Reading the interface of a minibinder, edit by edit

The target is an inner membrane protein from Rhodobacterales, or possibly one domain of it: MTMAARQAEFGVKQPYKMSFTSGGLFLNECIDLAASYLETRDWDVTISQLQADGLTSSPKQKSKRRILRELVNRIETLTEDELRFLVERADRQDQALLIWLSFCRAYRLVREFTLEIVQDRYLAYQLDLSTDSFDLFFEHKAEWDDTLASTSASTRVRLRQVVFKTMREVGIISEENRIQSSYLSPQLRALIEATNPADLAVFPGVVIEGGLS

The starting design is a 69-residue minibinder: MTAAELAEDIRLLRVYLDYYRELSDYRRNYRAEGPTGSPADQEVAEDVEESLEELEEFIAELKRRIAAQ

Predicted structure:
């Protein structure tokens, strides 16, 4: 259980953080960070090691400390068992889904858009997900939050672009912005249910069975 | 390099140029809105500038690889 997830459980809403604009899922970088963390058990040491290694690699694999910190903000929301699964057992699709979950855990704006708009539209059979849906969602949330209200139009567009790009990379939406159901392997599903079954709601079309007990 | 590798480099270059254009549009619009966004706007602007720097490096490398053919 991460600090961010624990704060949400206490009913104190986490502030809206919007420093997720580096653009995308960063699948390989997240896996590299997780693998190093499982050895160091310290995120700051992990960032420093990957930053040092990046100094000798190709430009594509260089990672600025800022980008690495943004990715750690996401994946530090994963439990140790989730990190081990990510590195040791998950196939490419399960890796993307788990990292998507970490993104939703770490960033309230992403989580709320996913739960309140994407999942709601999927259940209503309104599979097209227009960028206007995000803009309207943002405006509604901004009525109740000063940080969102003070966010400029250009920044709102950038945040929207990152969210939609990340959803496409995971497969939450198609390249044509149509909401798609997710398939979690039995292993991934069981892992998430053991941690918090409510987290399954960030995946369109995944049934939450814990409500029966 | 092989013909398949060259085709992939050309494809990637187009992808990175499209992304570079997207981020450049953000930067132009942000600057046109005037000084002093919120702290969140400033964080986003910094992240975009870093991404543009990385893309410039990737684009230059791809152009160099393609030109060497």

The site is polar and positively charged. At the start, the binder's first helix sets Y19, L23 and Y26 against target R158, while its second pairs E46, D47 and E50 with target R66. Binder E33 and D41 hydrogen-bond to a hydroxyl-rich stretch made of target S152, S154 and T155.

All structures and outcomes here are computational predictions, not assay results. Each variant edits the working design, the best binder so far, and is compared with it.

After V44->W, does the binder attach better than before? Prediction: no, about as before. In the second helix, valine rests against target T21, T155 and R158. The larger tryptophan meets target M18 and T155 in a shifted pose, apparently an even trade. Valine stays.

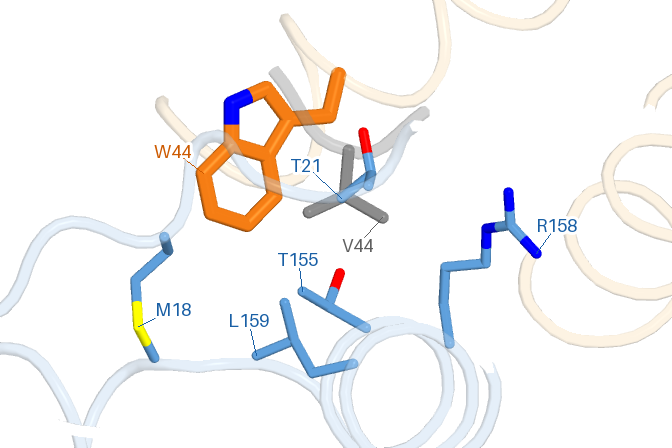
V44->W near target M18, T21, T155 and R158, with the old side chain gray, the new one orange and target residues blue. In every panel, a dashed line is a polar contact in that particular model; only those that persist from model to model count as bonds in the text.

True or false: with E22->Y, S38->N, D47->Q and V48->W, the binder no longer binds as well as the working design? Prediction: true, it binds far less well. No reliable pose emerges. Losing binder D47's salt bridge to target R66 or adding bulk next door may contribute, but the edits cannot be separated.

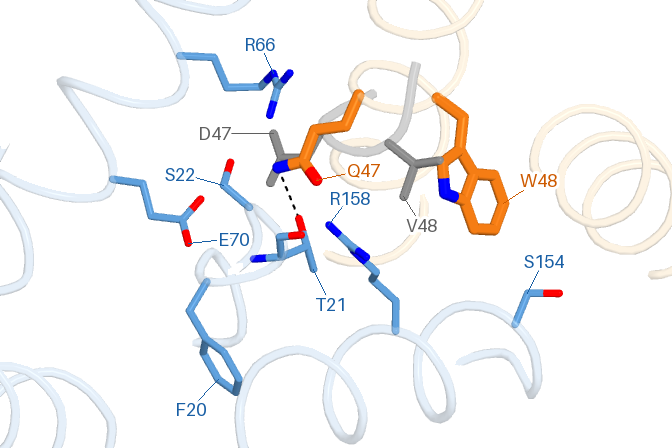
D47->Q and V48->W near target T21, S22, R66 and R158.

Do L23->A and E57->K sacrifice binding strength? Prediction: yes, a great deal. The binder has no clear placement. Alanine shortens a side chain that lay against target R158, and lysine reverses a charge near target P59. Either could plausibly hurt at this positive site.

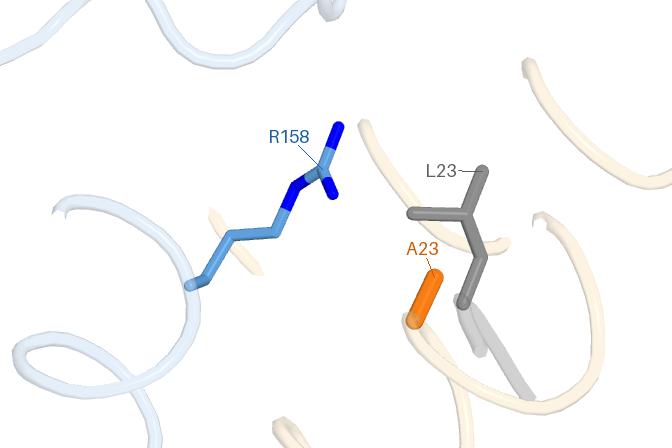
L23->A beside target R158, with the variant laid onto the earlier design's pose.

Can you say whether S51->D makes the binder attach better? Prediction: yes, it attaches better. This second-helix serine has no lasting contact, whereas aspartate forms a salt bridge with target R66, the likely source of the gain. The pose shifts, pairing binder D9 with target K60 and binder E50 with target K64, though binder Y26 leaves target T155. The edit joins the working design.

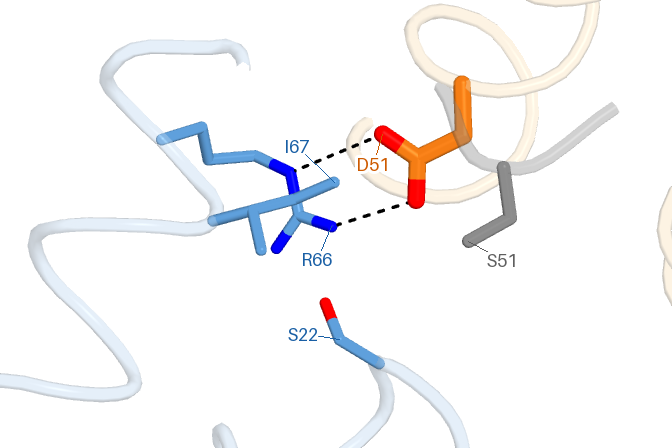
S51->D near target S22, R66 and I67.

True or false: with D47->N, the binder no longer binds as well? Prediction: false, it binds about as well. Asparagine gives up the salt bridge to target R66 but still lies against it and hydrogen-bonds to target T21. Perhaps binder D51, one turn away, supplies enough charge. Aspartate stays.

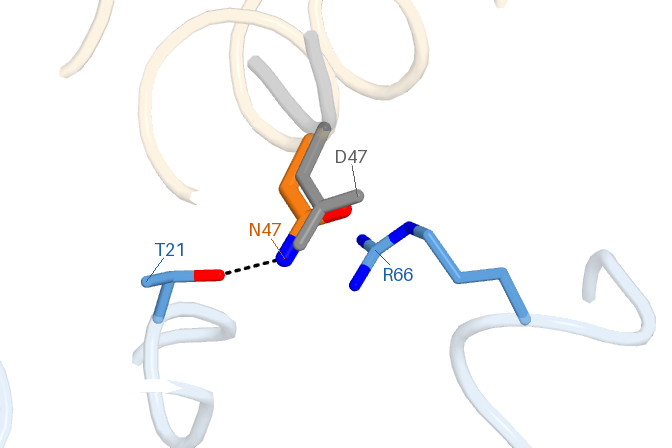
D47->N beside target T21 and R66.

Do E22->R, L23->E, D47->P and R65->M sacrifice binding strength? Prediction: yes, heavily. Binder position 22 goes from a salt bridge with target R158 to facing it with a like charge, although the new E23 takes over the pairing. Proline loses the bridge to target R66 and may distort the second helix. Methionine removes a positive charge near target K60, evidently too little to compensate.

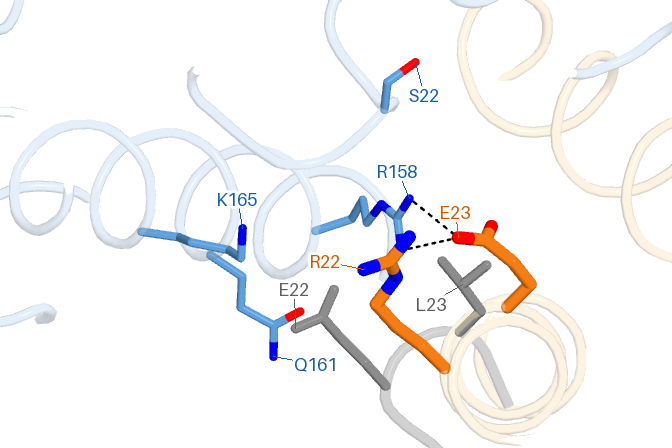
E22->R and L23->E near target R158, Q161 and K165.

After E33->R, D41->A, D47->E and D51->E, does the binder attach better? Prediction: no, far less well. Its position becomes uncertain, so only the old contacts offer clues. Binder E33 and D41 supplied hydrogen bonds around target S152 to T155, and the longer glutamates may fit target R66 differently despite keeping their charge.

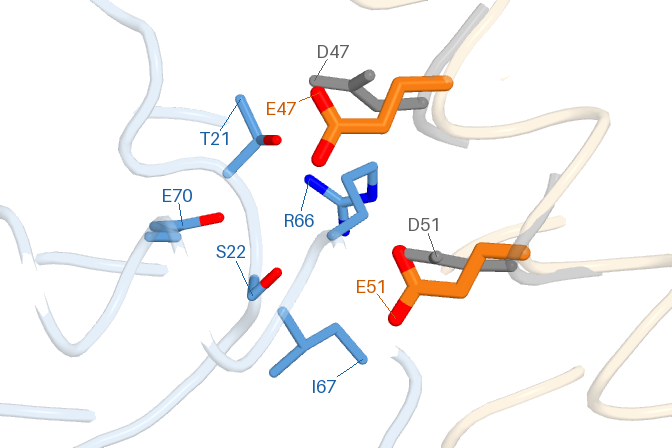
D51->E and D47->E near target T21, S22, R66 and I67, with the variant laid onto the earlier design's pose.

True or false: with E33->I, A40->S, D47->E and D51->N, binding falls below that of the working design? Prediction: true, far below. No dependable arrangement appears. Isoleucine's side chain cannot hydrogen-bond to target S152 or S154, and asparagine lacks the charge that paired with target R66. Both are plausible causes, though neither is tested alone.

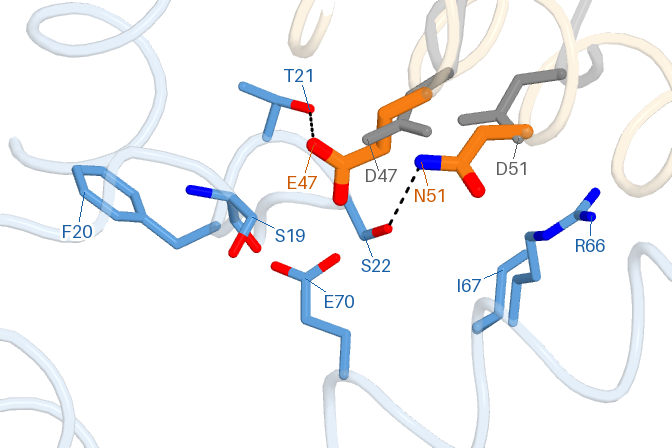
D47->E and D51->N near target T21, S22, R66 and I67.

Do L23->E, D41->E, E43->D and E50->N sacrifice binding strength? Prediction: yes, much of it. The binder finds no convincing seat. Lengthening binder D41 may spoil its hydrogen bonds to target S152 and T155, while neutralizing binder E50 removes a partner for target K64. The blame cannot be divided.

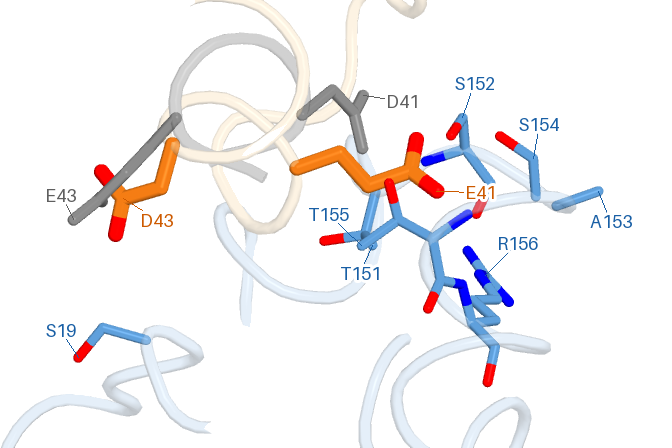
D41->E and E43->D near target S19, T151, S152 and T155, with the variant laid onto the earlier design's pose.

Would you say that after E8->S, Y19->W, E43->L and D51->F the binder attaches better? Prediction: no, far less well. Tryptophan settles against target S22 and F26, and phenylalanine against target S22 and I67. However, binder position 51 loses its salt bridge to target R66, and the shifted pose breaks those to target K60 and K64. Added packing seems a poor substitute for charge pairing here.

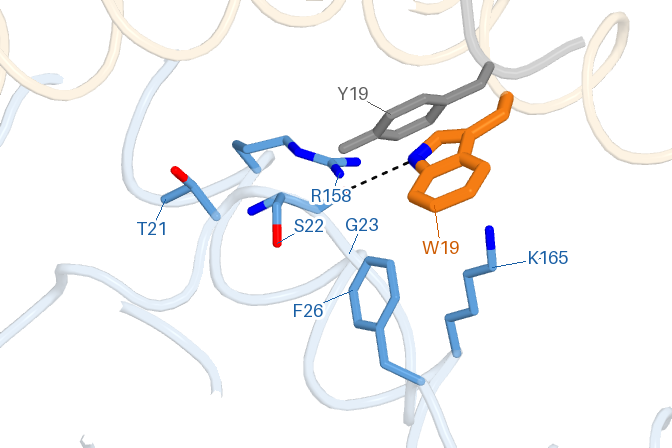
Y19->W near target S22, G23 and F26.

True or false: with Y19->R and E54->D, the binder no longer binds as well? Prediction: false, it binds better now. In the first helix, position 19 trades a hydrogen bond to the backbone of target G23 for contact with target F26, whose aromatic ring can suit arginine. The shorter acid at binder position 54 still touches target K64, now joined by binder F58, while binder E50 moves from that lysine to target R66. Both edits are kept, with neither individually credited.

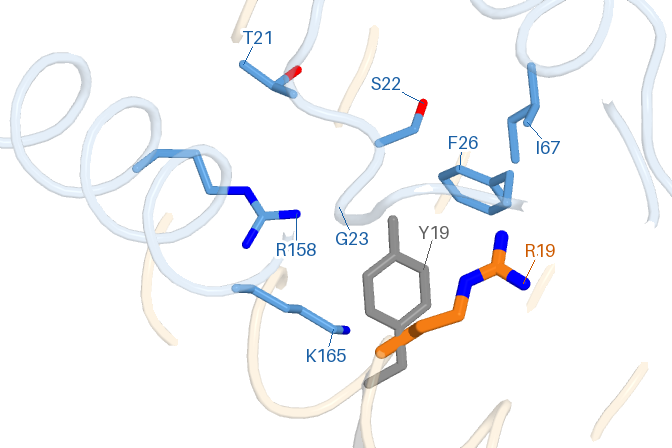
Y19->R near target S22, G23 and F26.

Do Y16->H and N29->A sacrifice binding strength? Prediction: no, strength is roughly preserved. Histidine loses tyrosine's faint touch on target Q61 and K62, and alanine grazes target S154 as asparagine does. As the pose shifts, binder R19 swaps target F26 for the backbone of target S22. The changes seem to balance, and the working design stands.

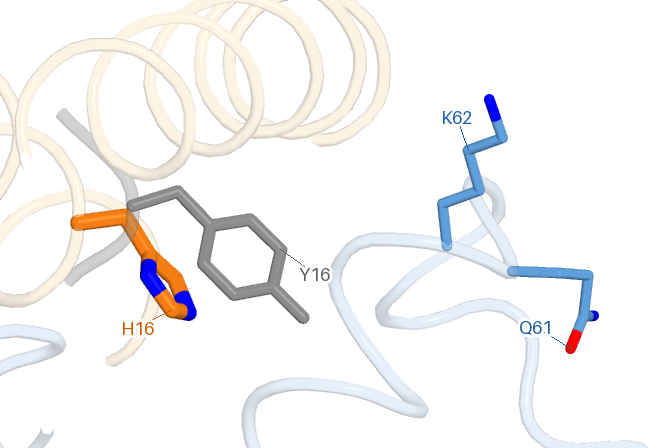
Y16->H beside target Q61 and K62.

After L12->Y, does the binder attach better than before? Prediction: no, about the same. Tyrosine keeps this first-helix position against target Q61 and adds a hydrogen bond to target S58. Such a bond may gain little when water can make it instead. Leucine stays.

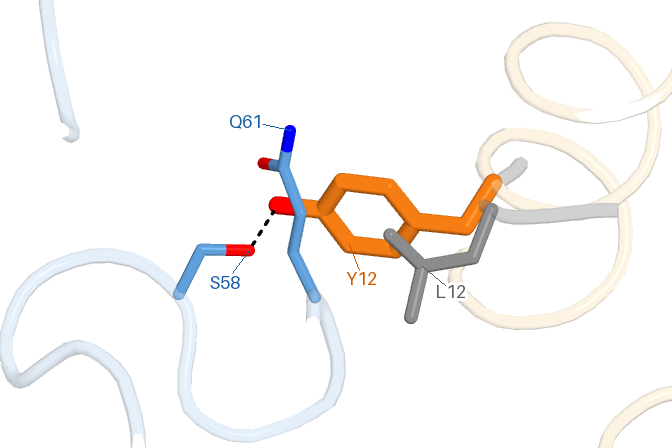
L12->Y beside target S58 and Q61.

True or false: with E8->K and E33->Q, the binder falls short of the working design? Prediction: true, it binds less well. Lysine loses a hydrogen bond to target S58. Glutamine still bonds to target S154 but loses the packing and backbone bond there. Changes elsewhere resemble those in the harmless Y16->H and N29->A variant, which suggests the cost lies at one or both edited positions.

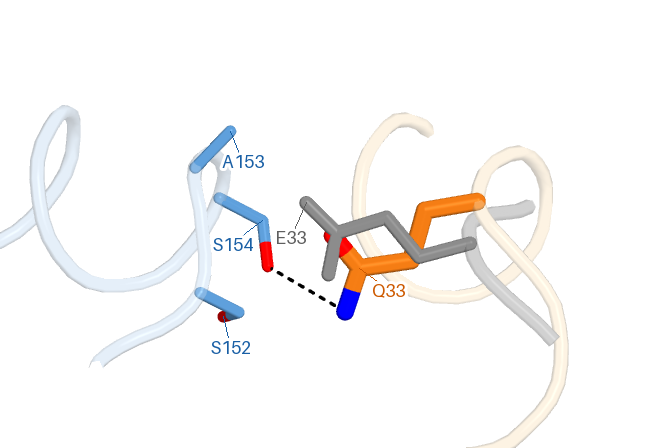
E33->Q near target S152, A153 and S154.

Do I10->R, N29->A, S38->G and A45->S sacrifice binding strength? Prediction: no, strength improves. Their own contacts do not explain it: binder positions 10 and 45 have no stable target partner, 29 still grazes target S154, and 38 loosens its contact with target S150. Elsewhere, binder A40 reaches target T151 and binder E43 bonds to the backbone of target M18. A flexible loop glycine might allow this, but no variant isolates it. All four edits are kept.

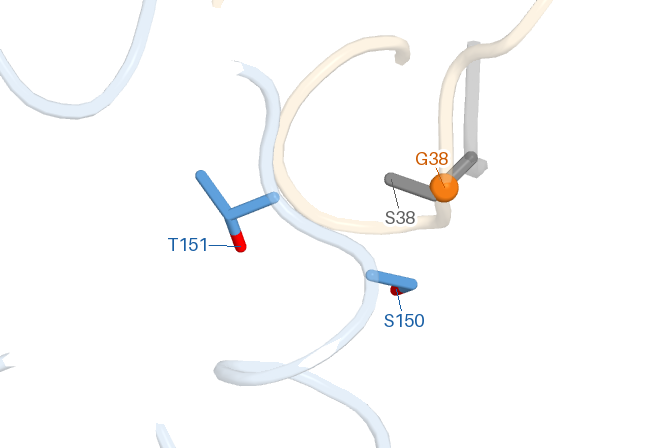
S38->G beside target S150 and T151.

Can you say whether V15->E makes the binder attach better? Prediction: no, about as before. Neither side chain at this first-helix position holds a target contact, so the added charge apparently has nothing to pair with. Valine stays.

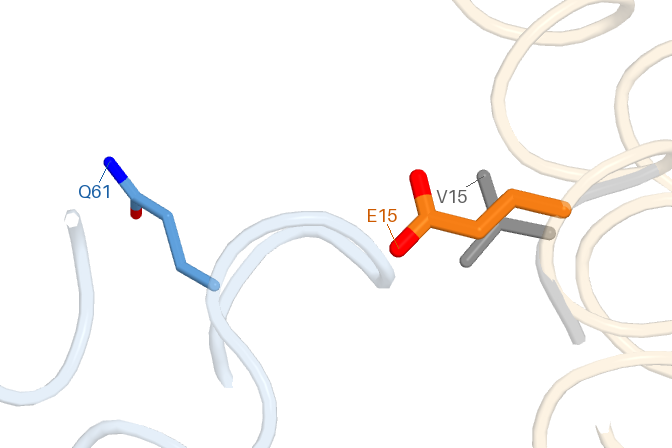
V15->E near target Q61.

The best design overall carries I10->R, Y19->R, N29->A, S38->G, A45->S, S51->D and E54->D. It has a confidently modelled interface and is predicted to bind far better than the start: MTAAELAEDRRLLRVYLDRYRELSDYRRAYRAEGPTGGPADQEVSEDVEEDLEDLEEFIAELKRRIAAQ

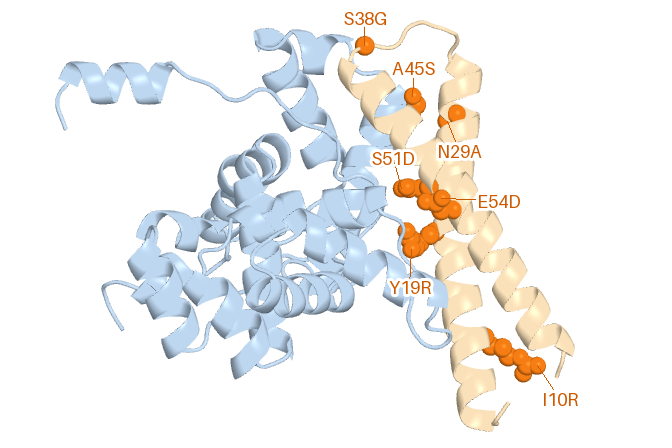
The whole final complex, with the target pale blue, the binder pale orange and side chains that differ from the start as orange spheres.

The predictions favor acids placed directly against the target's positive residues. The clearest case is binder D51 at target R66, supported by binder D47, where asparagine is also tolerated. In the final model, binder E22 pairs with target R158 and K165, while binder D54, E57 and F58 gather around target K64.

They also favor keeping binder E33 and D41 as hydrogen-bond acceptors for target S152, S154 and T155, although that evidence comes from combined edits. Around these, binder E43 bonds to the backbone of target M18 and S19. Packing comes from the ring of binder Y26 on target R158, binder V44 on target T21 and T155, and binder R19 on target F26.

The predictions disfavor combinations that strip or lengthen the central acids, replace binder L23, face target R158 with arginine at binder position 22, or put proline in the second helix. Extra bulk at binder position 12 or 44, or an unpartnered acid at 15, brings no expected gain.